# Shaping a nanobody against a Myxococcota acetamidase

We begin with a 122-residue nanobody that lies across strands and loops of an acetamidase from Myxococcota, using all three CDRs and part of its framework. Every structure and outcome here is a computed prediction, and none has been checked by experiment.

The target: MFQATLRQHYALEEVDLLVLEETYVGDVGPGDELTVALPDGTEAAFTVHDLAWGSAMNAHNPPLTLIVKGLKGAHPVAGAIVATPL

The starting nanobody: QVQLQESGGGSVQPGGSLTLSCAASGYTFITIMTGWFRQAPGKENEGVAAIDGEDGRTTYADSVKGRFTISRDNAKDTVYLRMNSLKPEDTAIYYCASLGIDTSTQSVKNYWGQGTQVTVSS

Here is the predicted structure of the unmutated complex.
């Protein structure tokens, strides 16, 4: 199970970037499906396309950054929970 | 398009200090984060420190907390790693890397420097 707090969101034309706080728990990788909480109380589902730093991370440094597909105009904000669906 | 050049490496005795610099050049790039990484002989590449390109928040590997400081000078497009209380275990090639968005293509890019050697030996 993966759970993280969103630090920052960047919306790009074909993907979105989610920069995550270093307090995340669990593992995540390309192909994983996750959800992110939205300000209106709903959740948006998305698929992890890649990890922006790849395998160069050590001890949560640099911060985990997901390249994702499927958010489709959703605008999560800092503090939102990103997690494996239940 | 973005070029990163490290400098400031060298040899020092244990307990010594060095400051590394990472100068960035290029166009059409929004920096999300810049980090320092290192690779010691026979070991895997590991993250050392990172600084957020927007709010300046920093993170450090546990092995360097309290000894290393990352900082950024936006006027010079340069990120620094001040390394104090150096130990033989800090011996490595140090690389800077930058993650950002190419605004002309709206694509994610990361760029790596060529590396600078730091040697800590008695």
């Amino acid at each position: 199970m993966f759970q993280a707090t969103l630090r920052q969101h960047y919306a790009l034309e074909e993907v979105d970037l989610l920069v995550l706080e270093e307090t995340y728990v669990g593992d995540v990788g390309p192909g994983d499906e996750l959800t992110v909480a939205l300000p209106d109380g709903t959740e948006a589902a998305f698929t992890v396309h890649d990890l922006a730093w790849g395998s160069a991370m050590n001890a949560h440094n640099p911060p985990l950054t997901l390249i994702v597909k499927g958010l489709k105009g959703a605008h999560p904000v800092a503090g939102a929970i990103v997690a494996t669906p239940l | 398009q973005v070029q990163l050049q490290e400098s400031g490496g060298g040899s020092v005795q244990p307990g010594g200090s060095l400051t590394l610099s990472c100068a960035a050049s290029g166009y059409t790039f929004i920096t999300i984060m810049t980090g320092w990484f290192r690779q010691a002989p026979g070991k895997e590449n590991e993250g050392v420190a990172a600084i957020d390109g927007e709010d300046g928040r920093t993170t450090y590997a546990d092995s360097v907390k309290g000894r290393f400081t990352i900082s950024r000078d936006n006027a010079k497009d340069t990120v620094y790693l001040r390394m104090n209380s150096l130990k033989p275990e800090d011996t490595a090639i140090y690389y800077c890397a930058s993650l950002g968005i190419d605004t002309s293509t709206q694509s994610v890019k990361n760029y790596w420097g060529q590396g600078t050697q730091v040697t800590v030996s008695s």

Numbering runs sequentially along each chain, without an antibody scheme. The binder's CDR2 meets a charged patch, where D52 and D55 pair with target R7, and R57 with target E21. Binder M33, F37, A97 and L99 gather around target W53, while I101 and V108 in CDR3 reach target Y10, L12 and L17. Each design is made from the best one so far, which we call the template.

## 1. N110->K

We first make N110->K in CDR3, and the design scores above the start. Lysine keeps asparagine's hydrogen bond to the backbone of target A52 and also lies against target W53. Its longer hydrocarbon stem may explain the gain, although binder E46 and L99 stop packing against target N58 and T65, respectively. K110 joins the template.

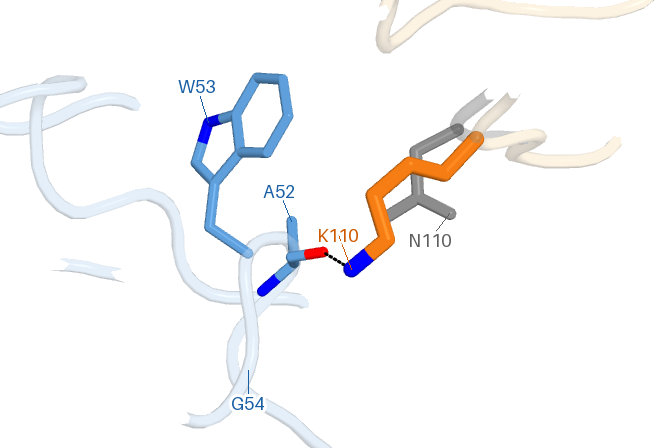
N110->K beside target A52, W53 and G54, with the old side chain gray, the new one orange and target residues blue. The close-ups each come from a single predicted structure, whose polar contacts are dashed; only those that persist from model to model count as bonds in the text.

## 2. T105->S

T105->S, also in CDR3, is predicted to be neutral. Neither side chain makes a lasting contact with the target, so the missing methyl group probably has little to affect. The template keeps threonine.

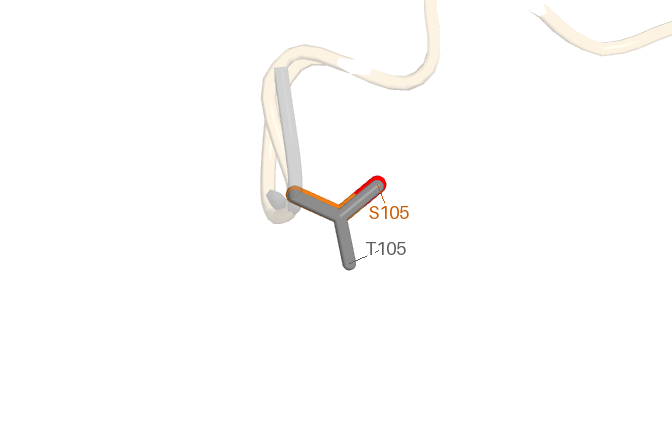
T105->S, with no target residue near enough to draw.

## 3. L99->F and V108->P

Two CDR3 changes, L99->F and V108->P, together come out ahead in the prediction. Phenylalanine keeps leucine's contacts with target A52 and W53 and extends to L17 and I67. Position 108 shifts from target L12 and L17 to V15, L17 and I67. Binder Q106 gains a backbone hydrogen bond with target E13, while binder E54 loses its bond to target Q8.

A larger ring and a stiffer loop plausibly suit this hydrophobic patch, though we cannot divide the credit. Both changes carry forward.

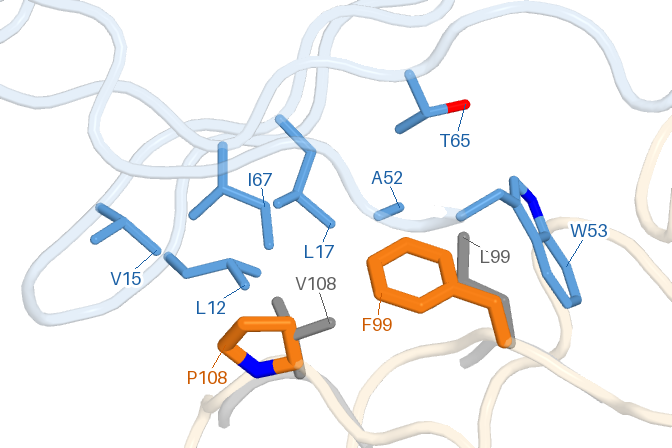
L99->F and V108->P among target V15, L17, A52, W53 and I67.

## 4. R57->F

With R57->F in CDR2, the design scores far below the template. Arginine rests against target R7, despite their like charges, and forms a salt bridge with target E21. Phenylalanine still touches R7 but cannot make that bridge, which seems to cost more than removing the repulsion gains. We keep R57.

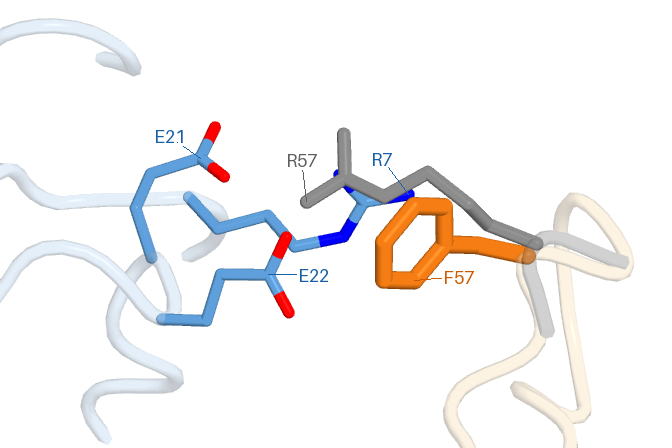
R57->F near target R7, E21 and E22.

## 5. A50->I and P108->I

Combining A50->I in CDR2 with P108->I in CDR3 is predicted to be strongly deleterious. Position 50 still touches target P62, but binder F37 no longer does, and binder T59 loses its hydrogen bond to target N61, suggesting crowding. I108 trades target V15 for L12, and the backbone bond from binder Q106 to target E13 disappears. Either change could be responsible, and neither stays.

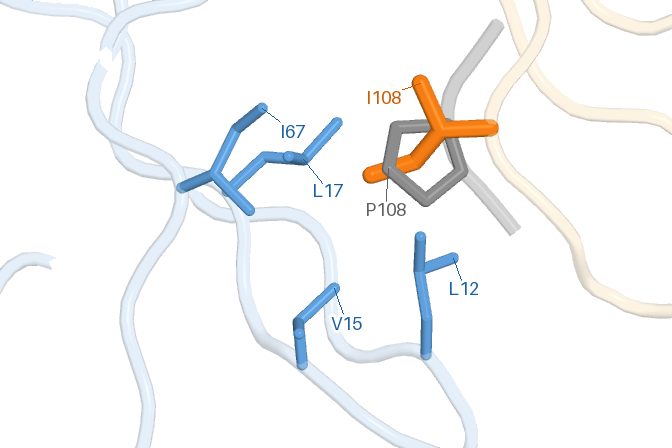
P108->I with target L12, V15, L17 and I67.

## 6. D52->E and P108->V

Next come D52->E in CDR2 and P108->V, which leave the design much less likely to bind, by the model. Glutamate preserves the salt bridge to target R7 and reaches P63, but binder E54 and T59 lose hydrogen bonds to target Y10 and N61. The longer acid may unsettle CDR2. Meanwhile, valine keeps target L17 and gives up V15 and I67. The template stands.

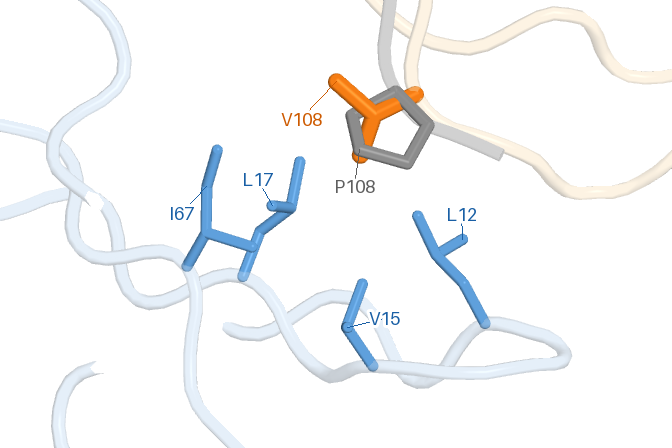
P108->V facing target L12, V15, L17 and I67.

## 7. D55->E and I101->V

The pairing of D55->E in CDR2 and I101->V in CDR3 comes out behind in the prediction. E55 has the same charge as aspartate, yet loses the salt bridge to target R7. The shorter valine retains target L12 but lets go of Y10 and L17. Side-chain length may matter at either site, and we take neither change.

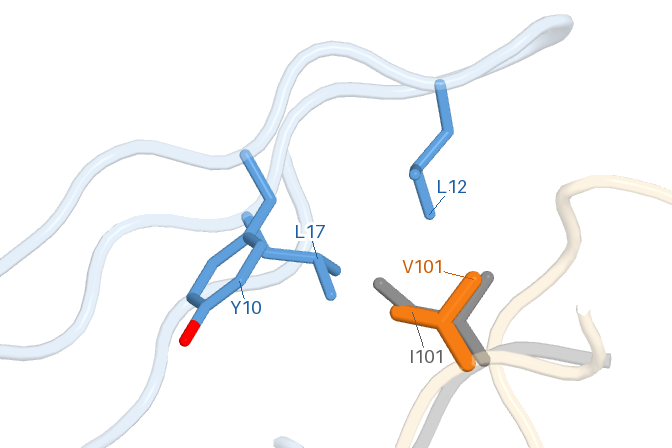
I101->V beside target Y10, L12 and L17.

## 8. R57->F and P108->I

Putting R57->F and P108->I together gives a design that scores far below the template. The model cannot place this nanobody reliably, so we have no new contacts to read. Removing both the partner of target E21 and the proline on the hydrophobic patch is a plausible cause. We set the pair aside.

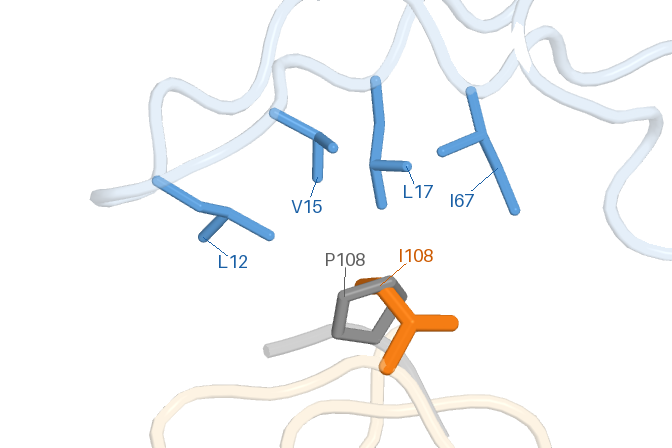
P108->I and target residues L12, V15, L17 and I67.

## 9. P108->F

On its own, P108->F is predicted to be highly deleterious. The new ring touches target L17 and I67 but misses V15, and binder F99 loses its own contacts with L17 and I67. The two phenylalanines appear to compete for one surface. Proline stays.

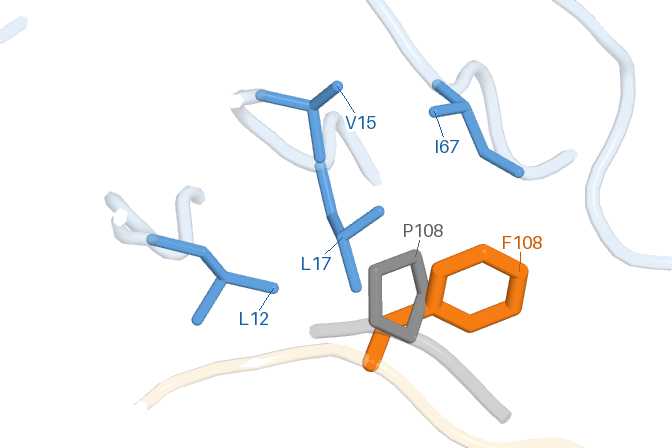
P108->F next to target L12, V15, L17 and I67.

## 10. P108->V and K110->T

With P108->V and K110->T in CDR3, the design falls far behind in the prediction. Threonine, like lysine, bonds to the backbone of target A52 and touches W53. The visible losses lie around valine, which misses target V15 and I67, while binder Q106 loses its backbone bond to target E13. That points toward position 108 without clearing threonine, and both changes are dropped.

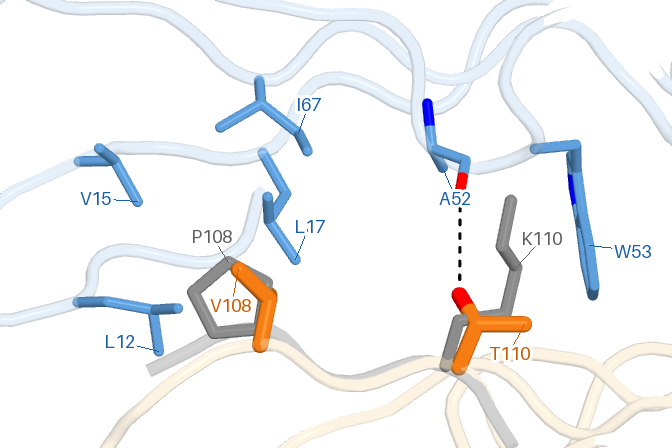
P108->V and K110->T with target V15, L17, A52, W53 and I67.

## 11. I30->R and M33->F

In CDR1, I30->R and M33->F make the design more likely to bind, by the model. I30 has no stable partner, whereas arginine lies against target Y10. At position 33, phenylalanine keeps target P63 and exchanges W53 for R7 and V19, while binder W112 picks up W53.

Arginine often sits favorably against an aromatic ring, and each change creates such a pairing, so either may contribute. Both enter the template.

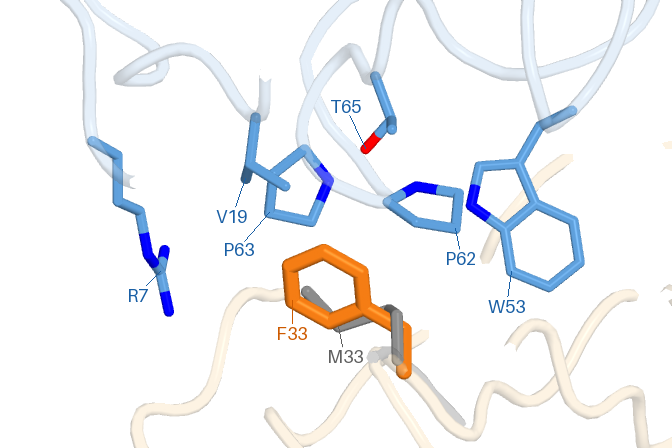
M33->F among target R7, V19, W53 and P63.

## 12. F99->L and P108->V

F99->L and P108->V restore two starting residues, and the result scores below the template. Leucine holds target A52 and W53 but no longer reaches L17 or I67, and valine touches only L17. This supports the idea that F99 and P108 together cover the hydrophobic patch more fully, and they remain.

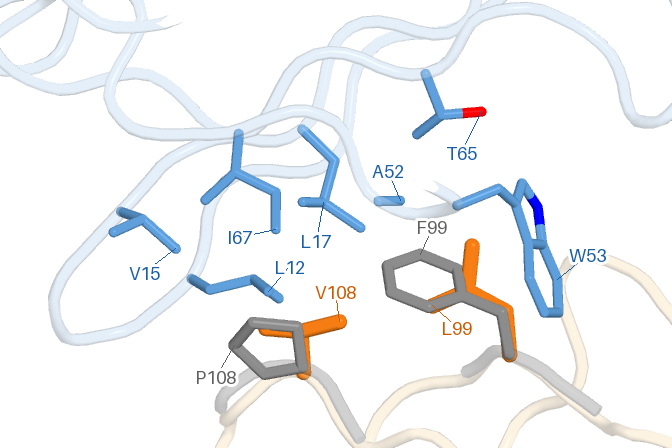
F99->L and P108->V near target V15, L17, A52, W53 and I67.

## 13. T28->G and I32->V

Together, the CDR1 changes T28->G and I32->V are predicted to be beneficial. Position 28 has no persistent target contact before or after, and valine touches target Y10 just as isoleucine does. Binder W112 even loses target W53. The contacts do not explain this gain, but both changes carry forward.

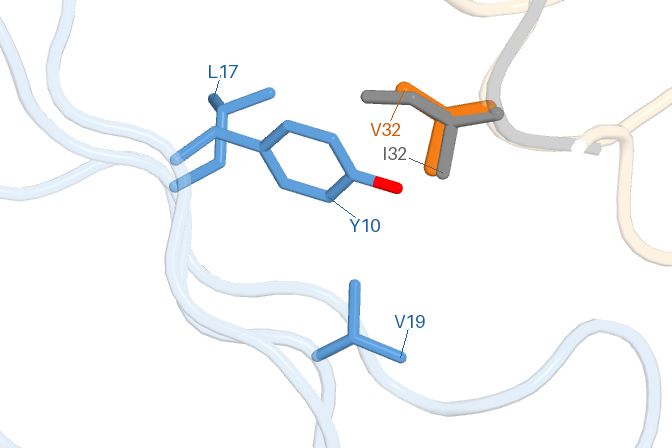
I32->V beside target Y10, L17 and V19.

## 14. A97->F

A97->F, at the base of CDR3, comes out behind in the prediction. Both residues touch target W53, so the much larger side chain finds no new partner, although binder G47 gains a backbone hydrogen bond to target N61. Crowding is possible, but the contacts leave the cause open. We keep alanine.

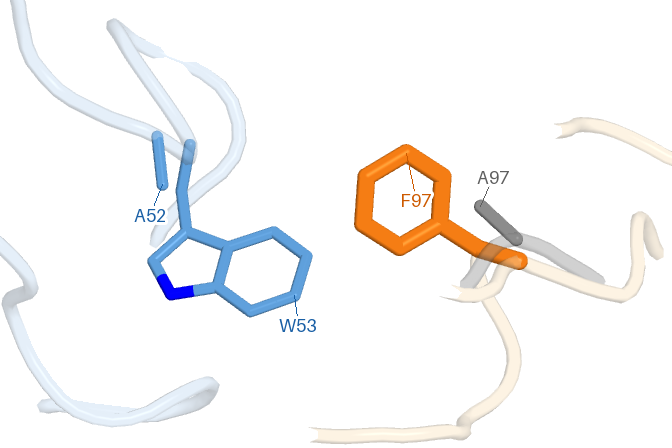
A97->F with target A52 and W53.

## 15. P108->V

Now we see P108->V alone, and it scores below the template. Proline here sits against target L12, V15 and I67, whereas valine only grazes these residues and L17. This isolates a contribution from proline, whose ring may both fit the surface and hold the loop against it. P108 stays.

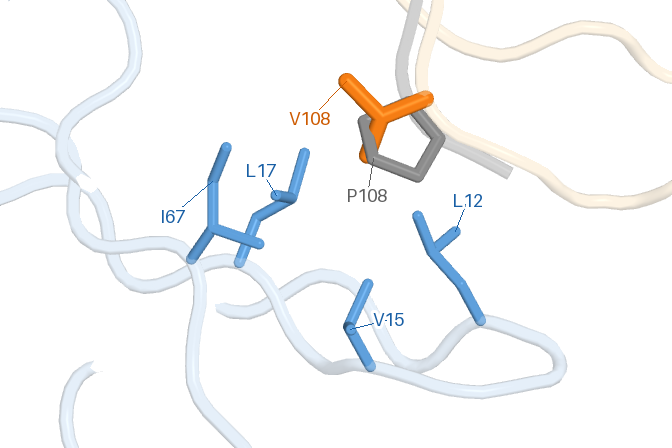
P108->V alongside target L12, V15, L17 and I67.

## 16. R57->H and T59->P

Back in CDR2, R57->H with T59->P is less likely to bind, by the model. Histidine stays against target R7 but replaces the salt bridge to E21 with a hydrogen bond to E22. Proline bonds to target N61 through its backbone and packs against P63 instead of N61, while binder A50 loses its own bond to N61. These substitute contacts seem to be a poor trade, and the template is unchanged.

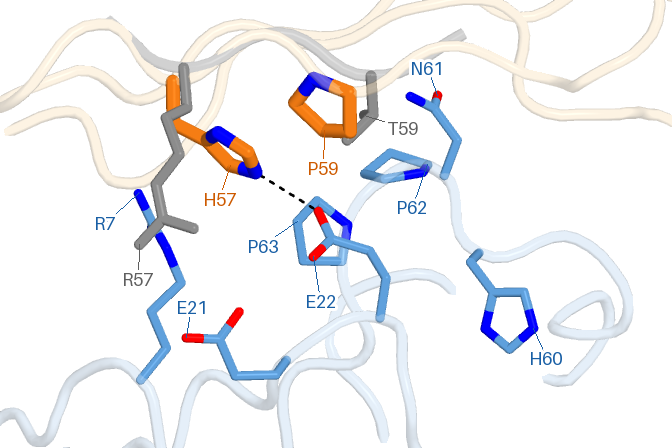
R57->H and T59->P near target R7, E21, E22, N61 and P63.

## 17. F33->P and R57->F

F33->P in CDR1 and R57->F in CDR2 are jointly predicted to be severely deleterious. No dependable binding arrangement emerges, so we can only consider what is removed: the ring against target R7, V19 and P63, and the charge that pairs with target E21. Proline might also distort CDR1. Neither change is kept.

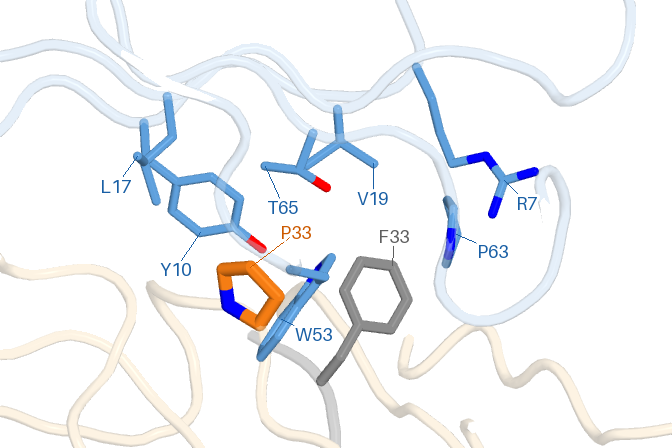
F33->P among target R7, V19, W53 and P63.

## 18. D52->Y and R57->D

The design carrying D52->Y and R57->D lands far behind in the prediction. Tyrosine touches target R7 and V19 but gives up a salt bridge to R7. D57 now supplies one, at the expense of the bridge to target E21. CDR2 apparently does better when it complements both target charges, so we retain D52 and R57.

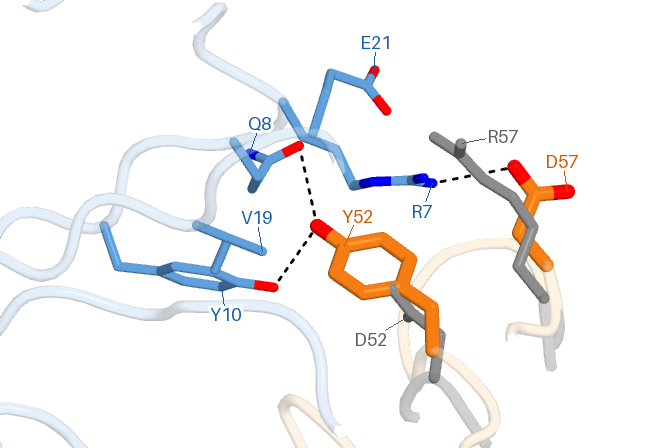
D52->Y and R57->D with target R7, Y10, V19 and E21.

## 19. R57->T and T59->Q

With R57->T and T59->Q, the design scores far below the template. Its placement is too uncertain to assign contacts. Threonine cannot form arginine's salt bridge to target E21, and the longer glutamine may not reproduce the fit of binder T59 against target N61. We keep neither.

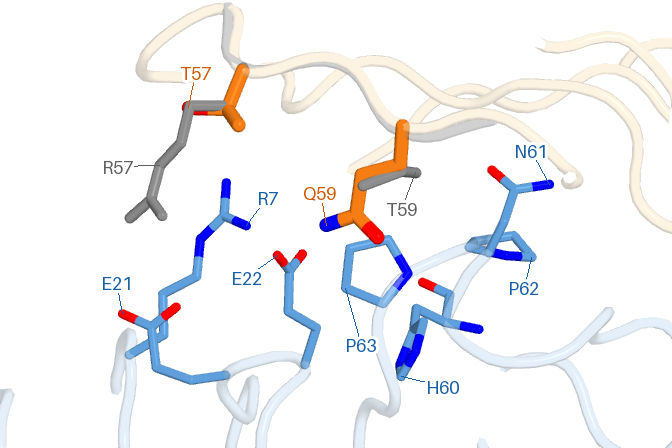
R57->T and T59->Q laid onto the earlier design's pose, near target R7, E21 and N61.

## What this target wants from a binder

The best overall is design 13, which scores far above the start and has a confidently predicted interface. It carries T28->G, I30->R, I32->V, M33->F, L99->F, V108->P and N110->K.

Its sequence: QVQLQESGGGSVQPGGSLTLSCAASGYGFRTVFTGWFRQAPGKENEGVAAIDGEDGRTTYADSVKGRFTISRDNAKDTVYLRMNSLKPEDTAIYYCASFGIDTSTQSPKKYWGQGTQVTVSS

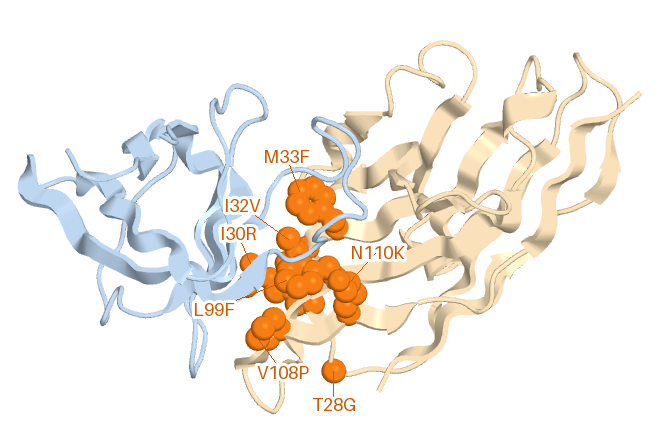
The final complex, with the target pale blue, the binder pale orange and side chains that differ from the start as orange spheres.

The predictions favor close hydrophobic coverage of target L12, V15, L17 and I67, supplied by an aromatic ring at binder position 99, isoleucine at 101 and proline at 108. Around target W53, they favor a small residue at 97 and a long lysine at 110, alongside framework F37. In CDR1, the favored combination puts R30 and V32 against target Y10, and F33 against target R7, V19 and P63, though none of these changes is tested alone.

At the charged patch, the predictions favor short acids at binder positions 52 and 55 for target R7, arginine at 57 for target E21, and threonine at 59 for nearby target N61. They disfavor phenylalanine at 97 or 108, and possibly extra bulk at 50. Most consistently, they argue against replacing binder R57 or P108: every design that gives up either comes out behind its template.